A minibinder against an archaeal nitroreductase domain-containing protein

The starting design is a helical minibinder of 89 residues that rests its first and third helices against a nitroreductase domain-containing protein from Archaea. All structures and binding outcomes here are computed predictions, not measurements.

Target sequence: MKSKGEGMSKVQTNLTSRRTVYKFKEQNIPDEIIAEALEAASNAPCHKHTHPWRFYSIGNNTRKSLIPSISRLARIKSEKKKSNNVDADIQRAVSKIISAPVLFAITSKKSPDDDFREKEDYAASVCALHNMVLSFWDNGIGSLWSTGSITRDHETYRILGINPDEQEIIGFVRAGYPLSVPSVKKPSFQEVTSYLE

Starting design: SYEELEMAFENFEHAAQVVIESLDNGDTGALEKQIEDLVENYAEFMKQFKKASGADQAEFSAKNDALLKELFDAMSPEEKEEIKRRMAQ

This is the structural model for those sequences.
């Protein structure tokens, strides 16, 4: 119950204030806060109780194993766009993965014989991912959900030990204490709401 | 004030990071709108920058130089020249 005089509940504040954060402090995130975020993610709604999500905490040694793939993919993209500085593009791509205080891969179960089940499981896994993001934000931690080519690369599946016939990586989450929190204007809900009588 | 200058720079920095991320991913679907936002936020930063004290200008000039280097490194030479022209307006 909201106290008298408050403008918004803690939940509403969390939902409306959360921003994507691209740059993080070097400060480590305490293990108990990470566990809290995983607990929040694990309590996402799931229509058939399939719990189709898996979470992979990506430690420093595994991140190092990803560097050749990150570099290869960044070079291909940098050369295709005729970048002014290919080496800077590669270094930036590697730094995003190596320097993130916390890095997770999130997956969803595949259902090759049931497209509808797979779509529902994907939606549930996104809810789990977003619960993680909101739990982090409640503790002052910013996140970025990315779906770039490294998250789809065959070598990523091999390095993380994920069978691509059984699970789909739906993205990486990078998280850390924010260096800055942007002020972002979003469209009014009126612009995306239709009232049918 | 220093707070207004800092906020304007942070908004500009965020807009630049959005563009860099799109360029790095090869995701050009929203790029023109993102560049419009970038140019708009740069203009607001420059407005605040021109009002600032000499000491504050020195601080944010260094920050601006570093950010623009990061941004332009991610672009082709043609894109860099186009964005510089739009930012000069």
């Amino acid at each position: 119950m909201k106290s008298k005089g408050e403008g918004m509940s803690k939940v509403q504040t969390n939902l409306t204030s959360r921003r994507t954060v691209y740059k993080f402090k070097e400060q480590n995130i305490p293990d108990e806060i990470i566990a809290e975020a995983l607990e929040a993610a694990s309590n996402a709604p799931c229509h058939k109780h399939t719990h189709p999500w898996r979470f992979y905490s990506i430690g420093n040694n595994t991140r190092k194993s990803l560097i050749p793939s990150i570099s290869r993919l960044a070079r291909i993209k940098s050369e295709k766009k005729k970048s002014n500085n290919v080496d800077a593009d590669i270094q930036r791509a590697v730094s995003k993965i190596i320097s993130a205080p916390v890095l997770f891969a999130i997956t969803s179960k595949k259902s090759p014989d049931d497209d509808f089940r797979e779509k529902e499981d994907y939606a549930a896994s996104v809810c789990a991912l977003h619960n993680m993001v909101l739990s982090f934000w409640d503790n002052g931690i910013g996140s970025l959900w990315s779906t770039g080519s490294i998250t789809r690369d065959h070598e990523t599946y091999r390095i993380l030990g994920i069978n691509p016939d059984e699970q789909e990586i739906i993205g990486f989450v990078r998280a850390g204490y924010p260096l800055s929190v942007p002020s972002v204007k979003k469209p009014s809900f009126q612009e995306v709401t239709s009232y049918l009588e | 004030s220093y707070e207004e200058l800092e906020m304007a720079f942070e908004n500009f920095e965020h807009a630049a990071q959005v563009v860099i991320e799109s360029l790095d991913n090869g995701d050009t679907g929203a790029l023109e709108k993102q560049i419009e936002d970038l140019v708009e936020n740069y203009a607001e930063f420059m407005k605040q920058f021109k009002k600032a004290s000499g000491a504050d200008q020195a601080e944010f000039s260094a920050k601006n130089d570093a950010l623009l280097k990061e941004l332009f490194d991610a672009m082709s030479p043609e894109e860099k020249e186009e964005i510089k022209r739009r930012m000069a307006q």

The binder's first helix lies across target Tyr22 and the loop from Ser180 to Val184, and brings acidic side chains to target Lys81, Arg92 and Lys96. Its third helix pairs with target Lys23 and, with the following loop, hydrogen-bonds to the target around Asn84. Each candidate makes substitutions in the current lead, the best binder so far.

The first candidate changes glutamate 10 to isoleucine, at a first-helix position resting against target Ser180. So edited, the binder is predicted to bind far more strongly, and it becomes the current lead. Isoleucine keeps that contact and also reaches target Pro182, whose nonpolar ring probably suits a hydrocarbon neighbor better than a carboxylate.

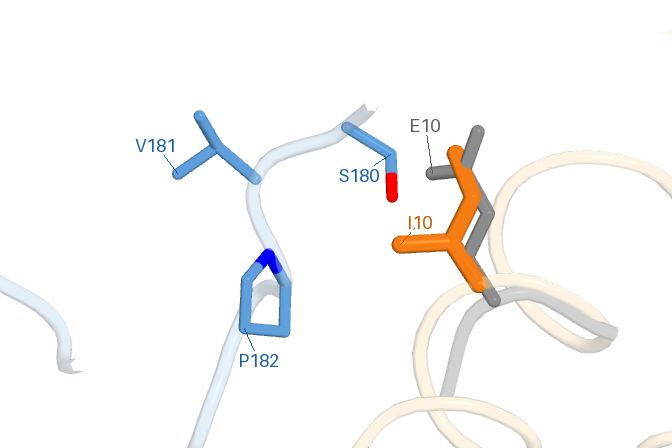
Glutamate 10 to isoleucine beside target Ser180 and Pro182, with the old side chain gray, the new orange and target residues blue. Throughout, dashed lines are the polar contacts of just the one model drawn; the text counts only contacts that most of the models share.

Isoleucine 20 to glutamate and glutamate 21 to glutamine come together. The isoleucine lies against target Arg92; the glutamate meets target Tyr22 and pairs with Lys96 and Arg174. In silico, this looks like a large downgrade. The binder shifts, its Glu20 taking over target Lys96 while its Gln21 hydrogen-bonds to target Tyr22 and the Trp145 backbone. Binder Asp24 loses its salt bridge to target Lys81. Moving the charge may pull the helix out of register.

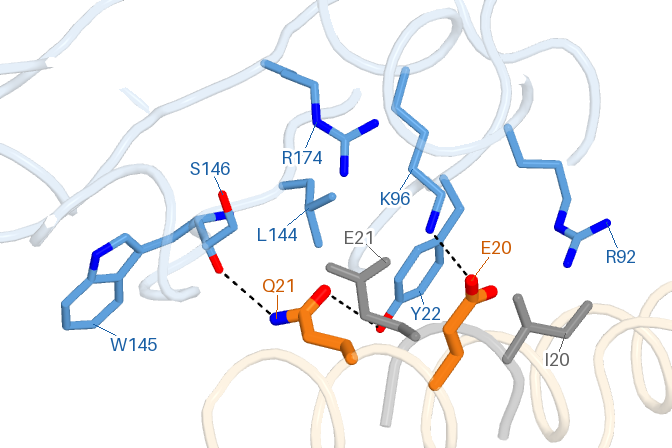
Isoleucine 20 to glutamate and glutamate 21 to glutamine, with target Tyr22, Arg92, Lys96 and Trp145.

Glutamate 21 to aspartate shortens that same acid. With it in place, the modelled binder appears to match the current lead. Aspartate retains target Tyr22 and Lys96 but not Arg174, suggesting that the arginine pairing is dispensable.

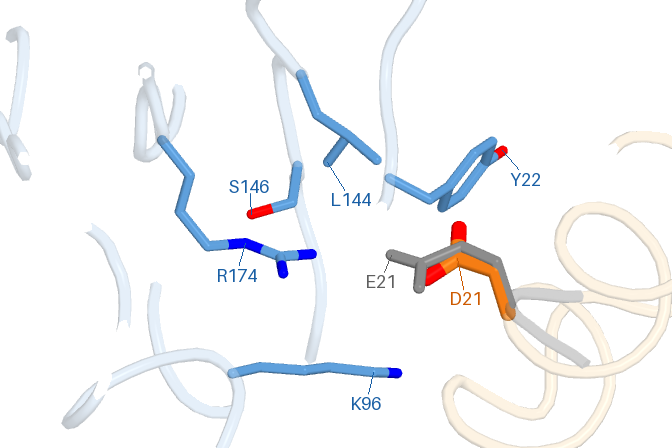
Glutamate 21 to aspartate, with target Tyr22, Lys96 and Arg174.

Asparagine 11 to isoleucine replaces an amide that hydrogen-bonds to the backbone and side chain of target Ser183. Predicted affinity turns out lower. Isoleucine still touches the serine, but its side chain cannot hydrogen-bond, which probably accounts for the loss.

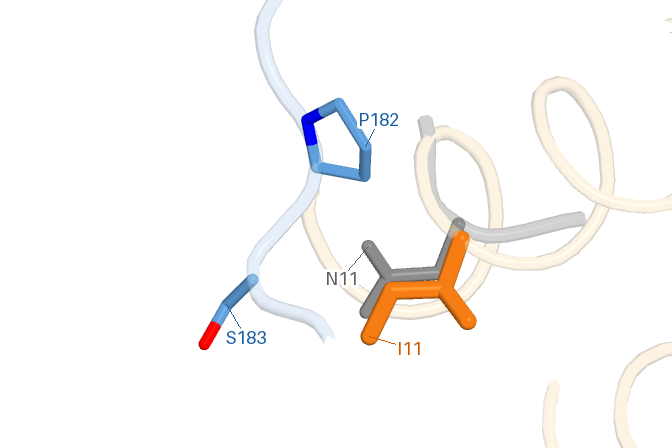
Asparagine 11 to isoleucine, with target Pro182 and Ser183.

The next candidate combines glutamine 17 to asparagine, glutamate 21 to aspartate and glutamate 79 to leucine. The first two positions touch target Tyr22; the third, in the fourth helix, has no lasting partner. Thus altered, the binder is expected to bind more strongly, and all three substitutions pass into the current lead. The shorter residues keep target Tyr22, and binder Ser76 now meets target Lys82. The aspartate was neutral alone, so the other changes probably contribute, though neither is isolated.

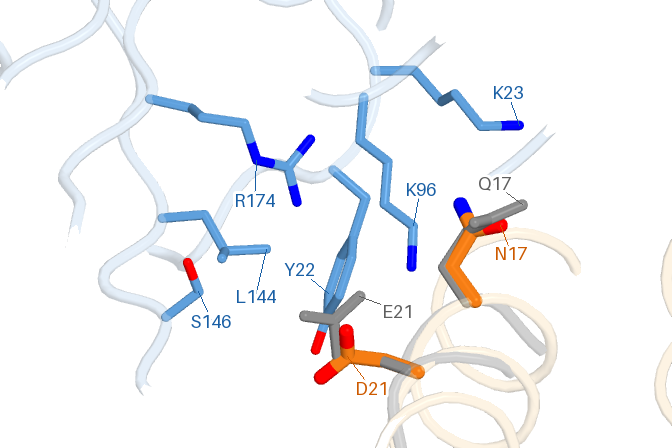
Glutamine 17 to asparagine and glutamate 21 to aspartate, with target Tyr22 and Lys96.

Isoleucine 20 to leucine rearranges the side chain lying against target Arg92. By computation, it looks like a wash. Leucine makes the same contact, so the exact branching seems unimportant.

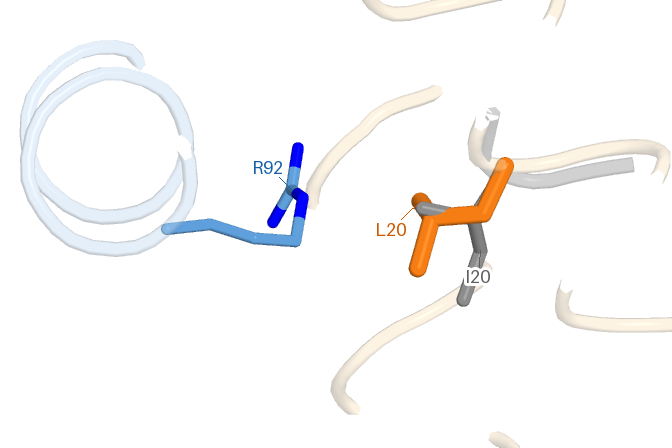
Isoleucine 20 to leucine, with target Arg92.

Isoleucine 20 to glutamine, aspartate 21 to leucine and proline 77 to glutamine alter the partners of target Arg92, of Tyr22 and Lys96, and of Asn84, respectively. With these in place, the binder is predicted to fall far short of the current lead. No reliable pose emerges. Losing the acid beside target Lys96 is one plausible cause.

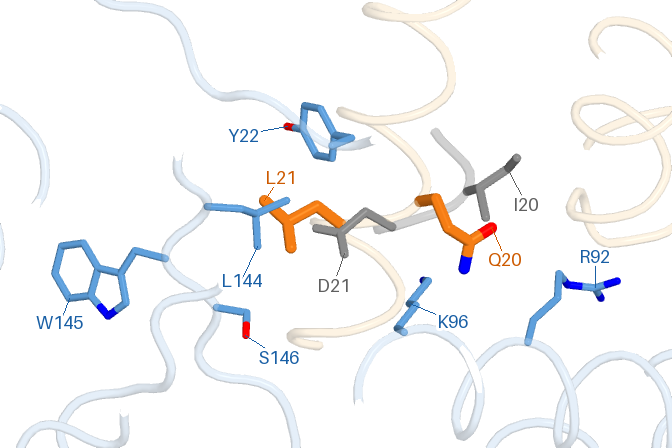
Isoleucine 20 to glutamine and aspartate 21 to leucine, with target Tyr22, Arg92 and Lys96.

Serine 22 to alanine changes a first-helix residue with no sustained target contact. Computed affinity is essentially unchanged, presumably because alanine also stays out of the interface.

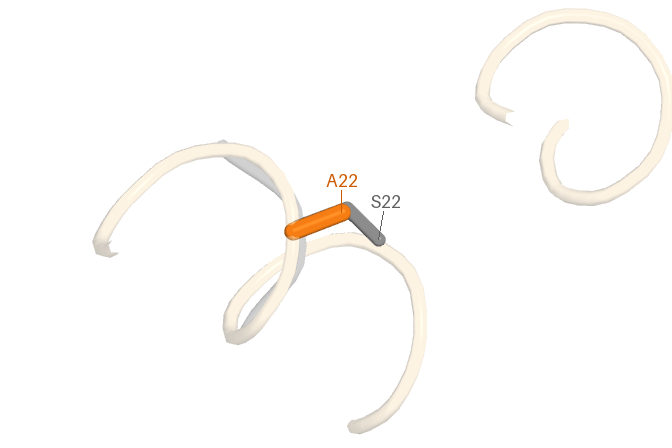
Serine 22 to alanine, with no target residue near enough to draw.

Methionine 7 to glutamine and glutamate 13 to aspartate replace residues that graze the target, the former at Val181 and Ser183, the latter at Ser180. The edited binder is expected to bind about as strongly. Glutamine hydrogen-bonds to the target Val181 backbone and aspartate pairs with target Lys23, while binder Asn11 loses its bond to the target Ser183 side chain. The new polar contacts may merely repay the cost of displacing water.

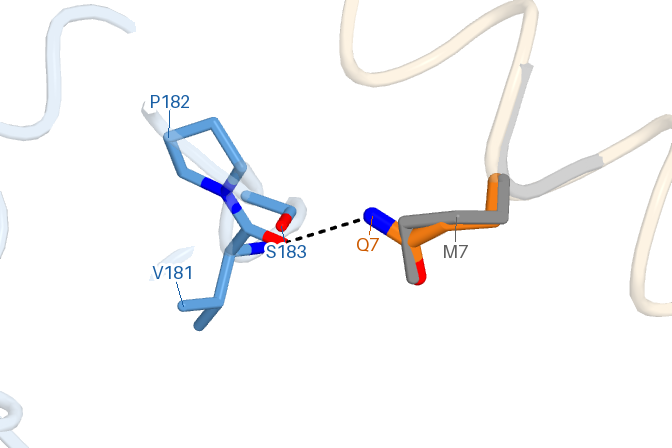
Methionine 7 to glutamine, with target Val181, Pro182 and Ser183.

Isoleucine 20 to methionine, beside target Arg92, accompanies two loop substitutions: glycine 26 to glutamine, where the binder brushes target Lys77, and serine 76 to lysine, against target Lys82. In silico, the result is a downgrade. Glutamine gains a hydrogen bond to the target Lys77 backbone, but methionine scarcely reaches the arginine, and the new lysine lies against a like charge. Looser packing or repulsion could be responsible.

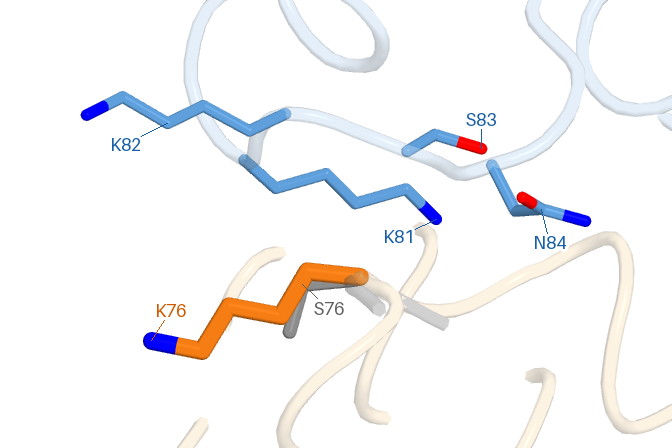
Serine 76 to lysine, with target Lys81, Lys82 and Asn84.

Isoleucine 10 to valine and asparagine 11 to histidine alter the packing against target Ser180 and Pro182 and the hydrogen bonding to Ser183. With both in place, the modelled binder underperforms the current lead. Valine keeps the same partners with less bulk; histidine bonds to the serine's backbone but not its hydroxyl. Either might fit this loop less closely.

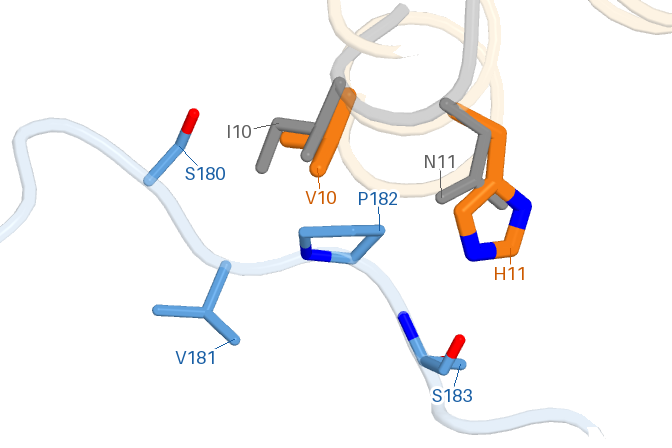
Isoleucine 10 to valine and asparagine 11 to histidine, with target Ser180 through Ser183.

Valine 18 to leucine, asparagine 25 to glutamine and methionine 75 to tyrosine follow. The valine rests on target Tyr22, the asparagine skims target Lys77 and Gly148, and the methionine's backbone bonds to target Asn84. Predicted affinity turns out much lower. Glutamine bonds to the glycine's backbone and tyrosine preserves the main-chain bonds, but leucine nearly loses target Tyr22, and binder Asp73 loses its backbone bond to target Asn85. The larger side chains may unsettle both helices.

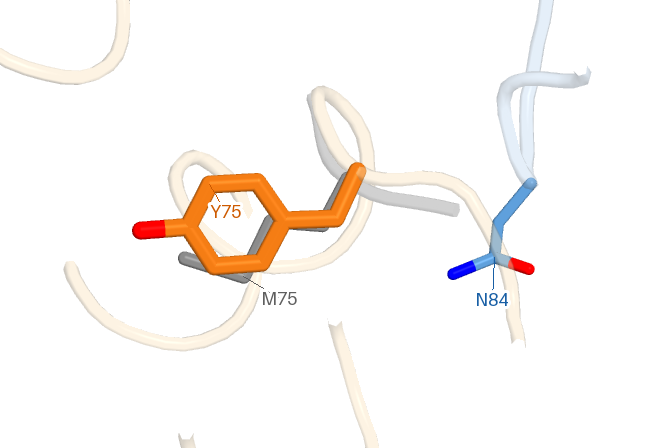
Methionine 75 to tyrosine, with target Asn84.

Methionine 7 to arginine, at the fringe of target Val181 and Ser183, joins proline 77 to lysine and lysine 80 to glutamate. The proline sits against target Asn84, which the old lysine only brushes. So edited, the binder is predicted to bind far less strongly. Its placement is too uncertain to show why, though the proline may help shape the start of the fourth helix.

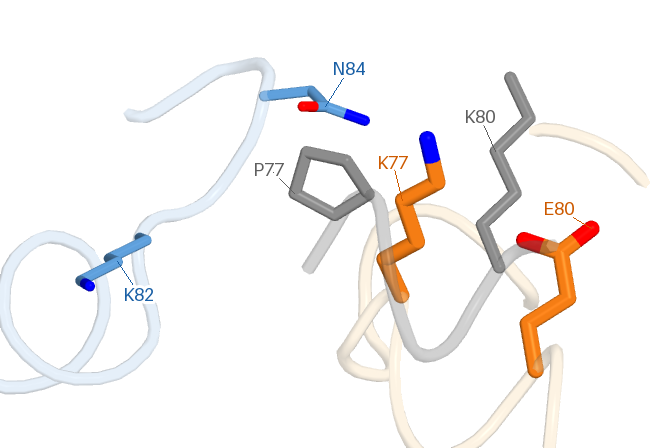
Proline 77 to lysine and lysine 80 to glutamate, with target Lys82 and Asn84.

Histidine 14 to tyrosine enlarges a ring lying among target Tyr22, Pro182 and Val184. Checked computationally, it looks like an even trade. Tyrosine keeps these neighbors, suggesting that either flat ring serves.

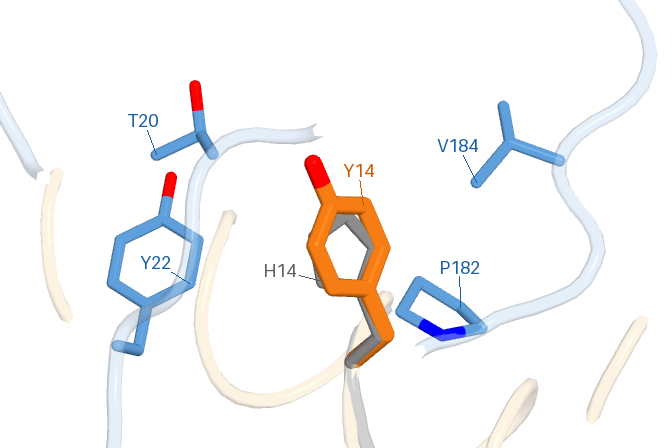
Histidine 14 to tyrosine, with target Thr20, Tyr22, Pro182 and Val184.

Methionine 7 to leucine comes with lysine 69 to arginine and alanine 74 to serine in the third helix. The methionine grazes target Val181 and Ser183, the lysine grazes target Asn85, and the alanine's backbone bonds to target Lys81. With these in place, the binder trails the current lead by a wide predicted margin. No dependable pose is found, so contacts cannot explain the loss.

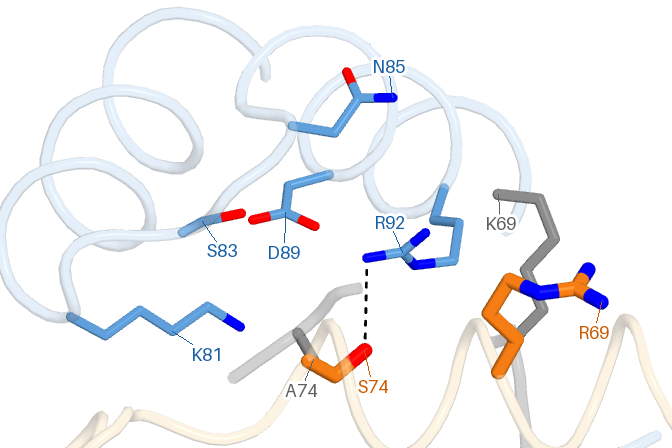
Lysine 69 to arginine and alanine 74 to serine, with target Lys81, Asn85 and Arg92.

Lysine 69 to serine and methionine 75 to glutamine revisit the light contact with target Asn85 and the backbone bonds to target Asn84. Computed affinity comes out lower. Serine loses that contact, while glutamine keeps the bonds. Such small differences do not clearly explain the decline.

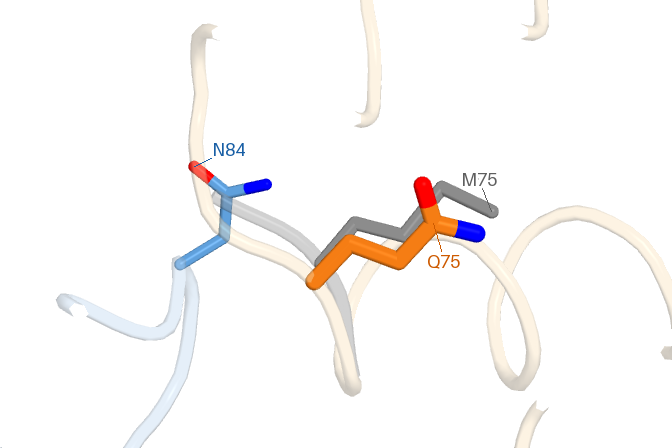
Methionine 75 to glutamine, with target Asn84.

Methionine 75 to serine and lysine 80 to glutamate both lie by target Asn84, which the methionine holds through its backbone and the lysine hardly reaches. The edited binder is expected to bind more strongly, and it becomes the current lead. Serine preserves the backbone bonds and glutamate adds a hydrogen bond to the asparagine, although binder Ser76 leaves target Lys82. The new bond may help, but neither substitution is tested alone, and the same glutamate appears in an earlier, much poorer candidate.

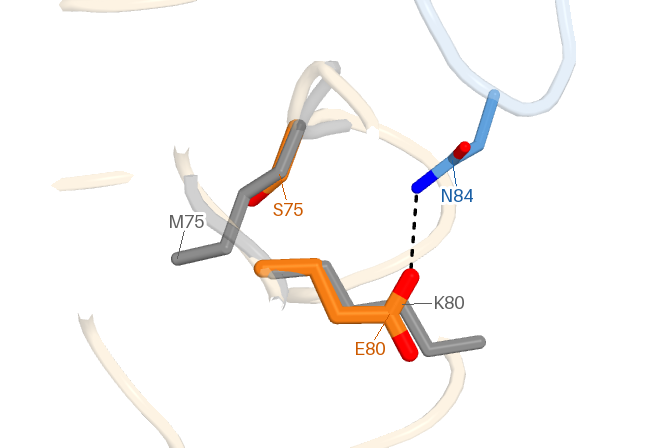
Methionine 75 to serine and lysine 80 to glutamate, with target Asn84.

Tyrosine 2 to arginine, outside the interface, is paired with glutamate 13 to aspartate, at the edge of target Ser180. In silico, this looks like a wash. Arginine finds no steady partner, and aspartate again pairs with target Lys23 without evident benefit, perhaps because water competes for both charges.

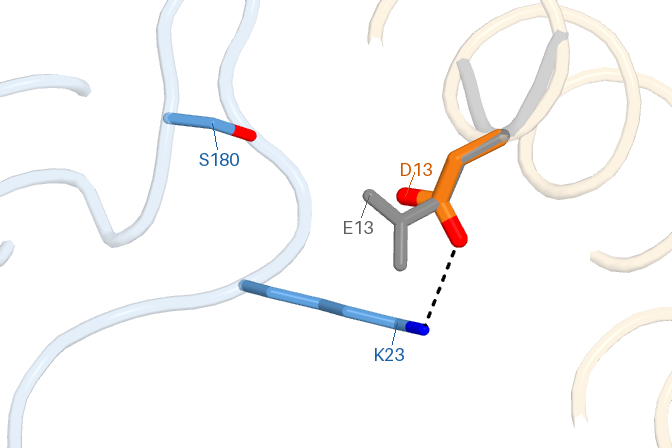
Glutamate 13 to aspartate, with target Lys23 and Ser180.

The best design overall carries Ile10, Asn17, Asp21, Ser75, Leu79 and Glu80. It is predicted to bind far more strongly than the starting design, through a confidently modelled interface.

Final design: SYEELEMAFINFEHAANVVIDSLDNGDTGALEKQIEDLVENYAEFMKQFKKASGADQAEFSAKNDALLKELFDASSPELEEEIKRRMAQ

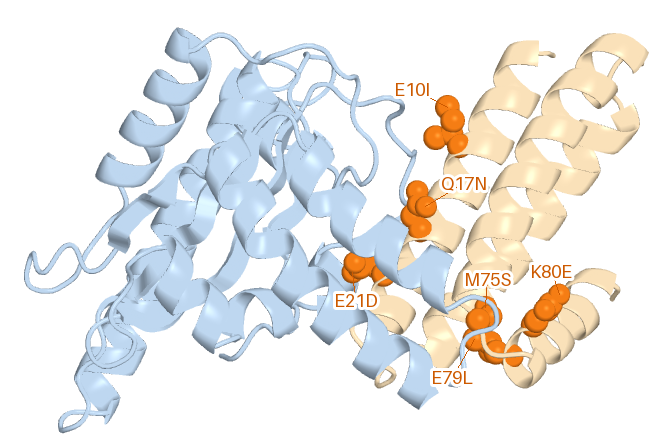
The final complex, with the target pale blue, the binder pale orange and side chains that differ from the start as orange spheres.

Along the binder's first helix, the predictions favor isoleucine at 10 against target Pro182, the clearest single gain, and a hydrogen-bonding asparagine at 11 for target Ser183. Target Tyr22 is covered by histidine or tyrosine at 14 and compact residues at 17 and 18. The target's basic patch is best met by isoleucine or leucine at 20, either acid at 21 and the aspartate at 24, which is never varied.

Farther along, binder Glu70, also unvaried, pairs with target Lys23, and the backbone of positions 72 to 75 holds the target around Asn84. Here the predictions favor serine at 75 together with glutamate at 80, with proline retained at 77. They disfavor isoleucine at 11 and, on the evidence of combined substitutions only, removing the acid at 21, replacing the proline or setting a lysine against target Lys82. Extra polar contacts from positions 7 and 13 bring no predicted gain.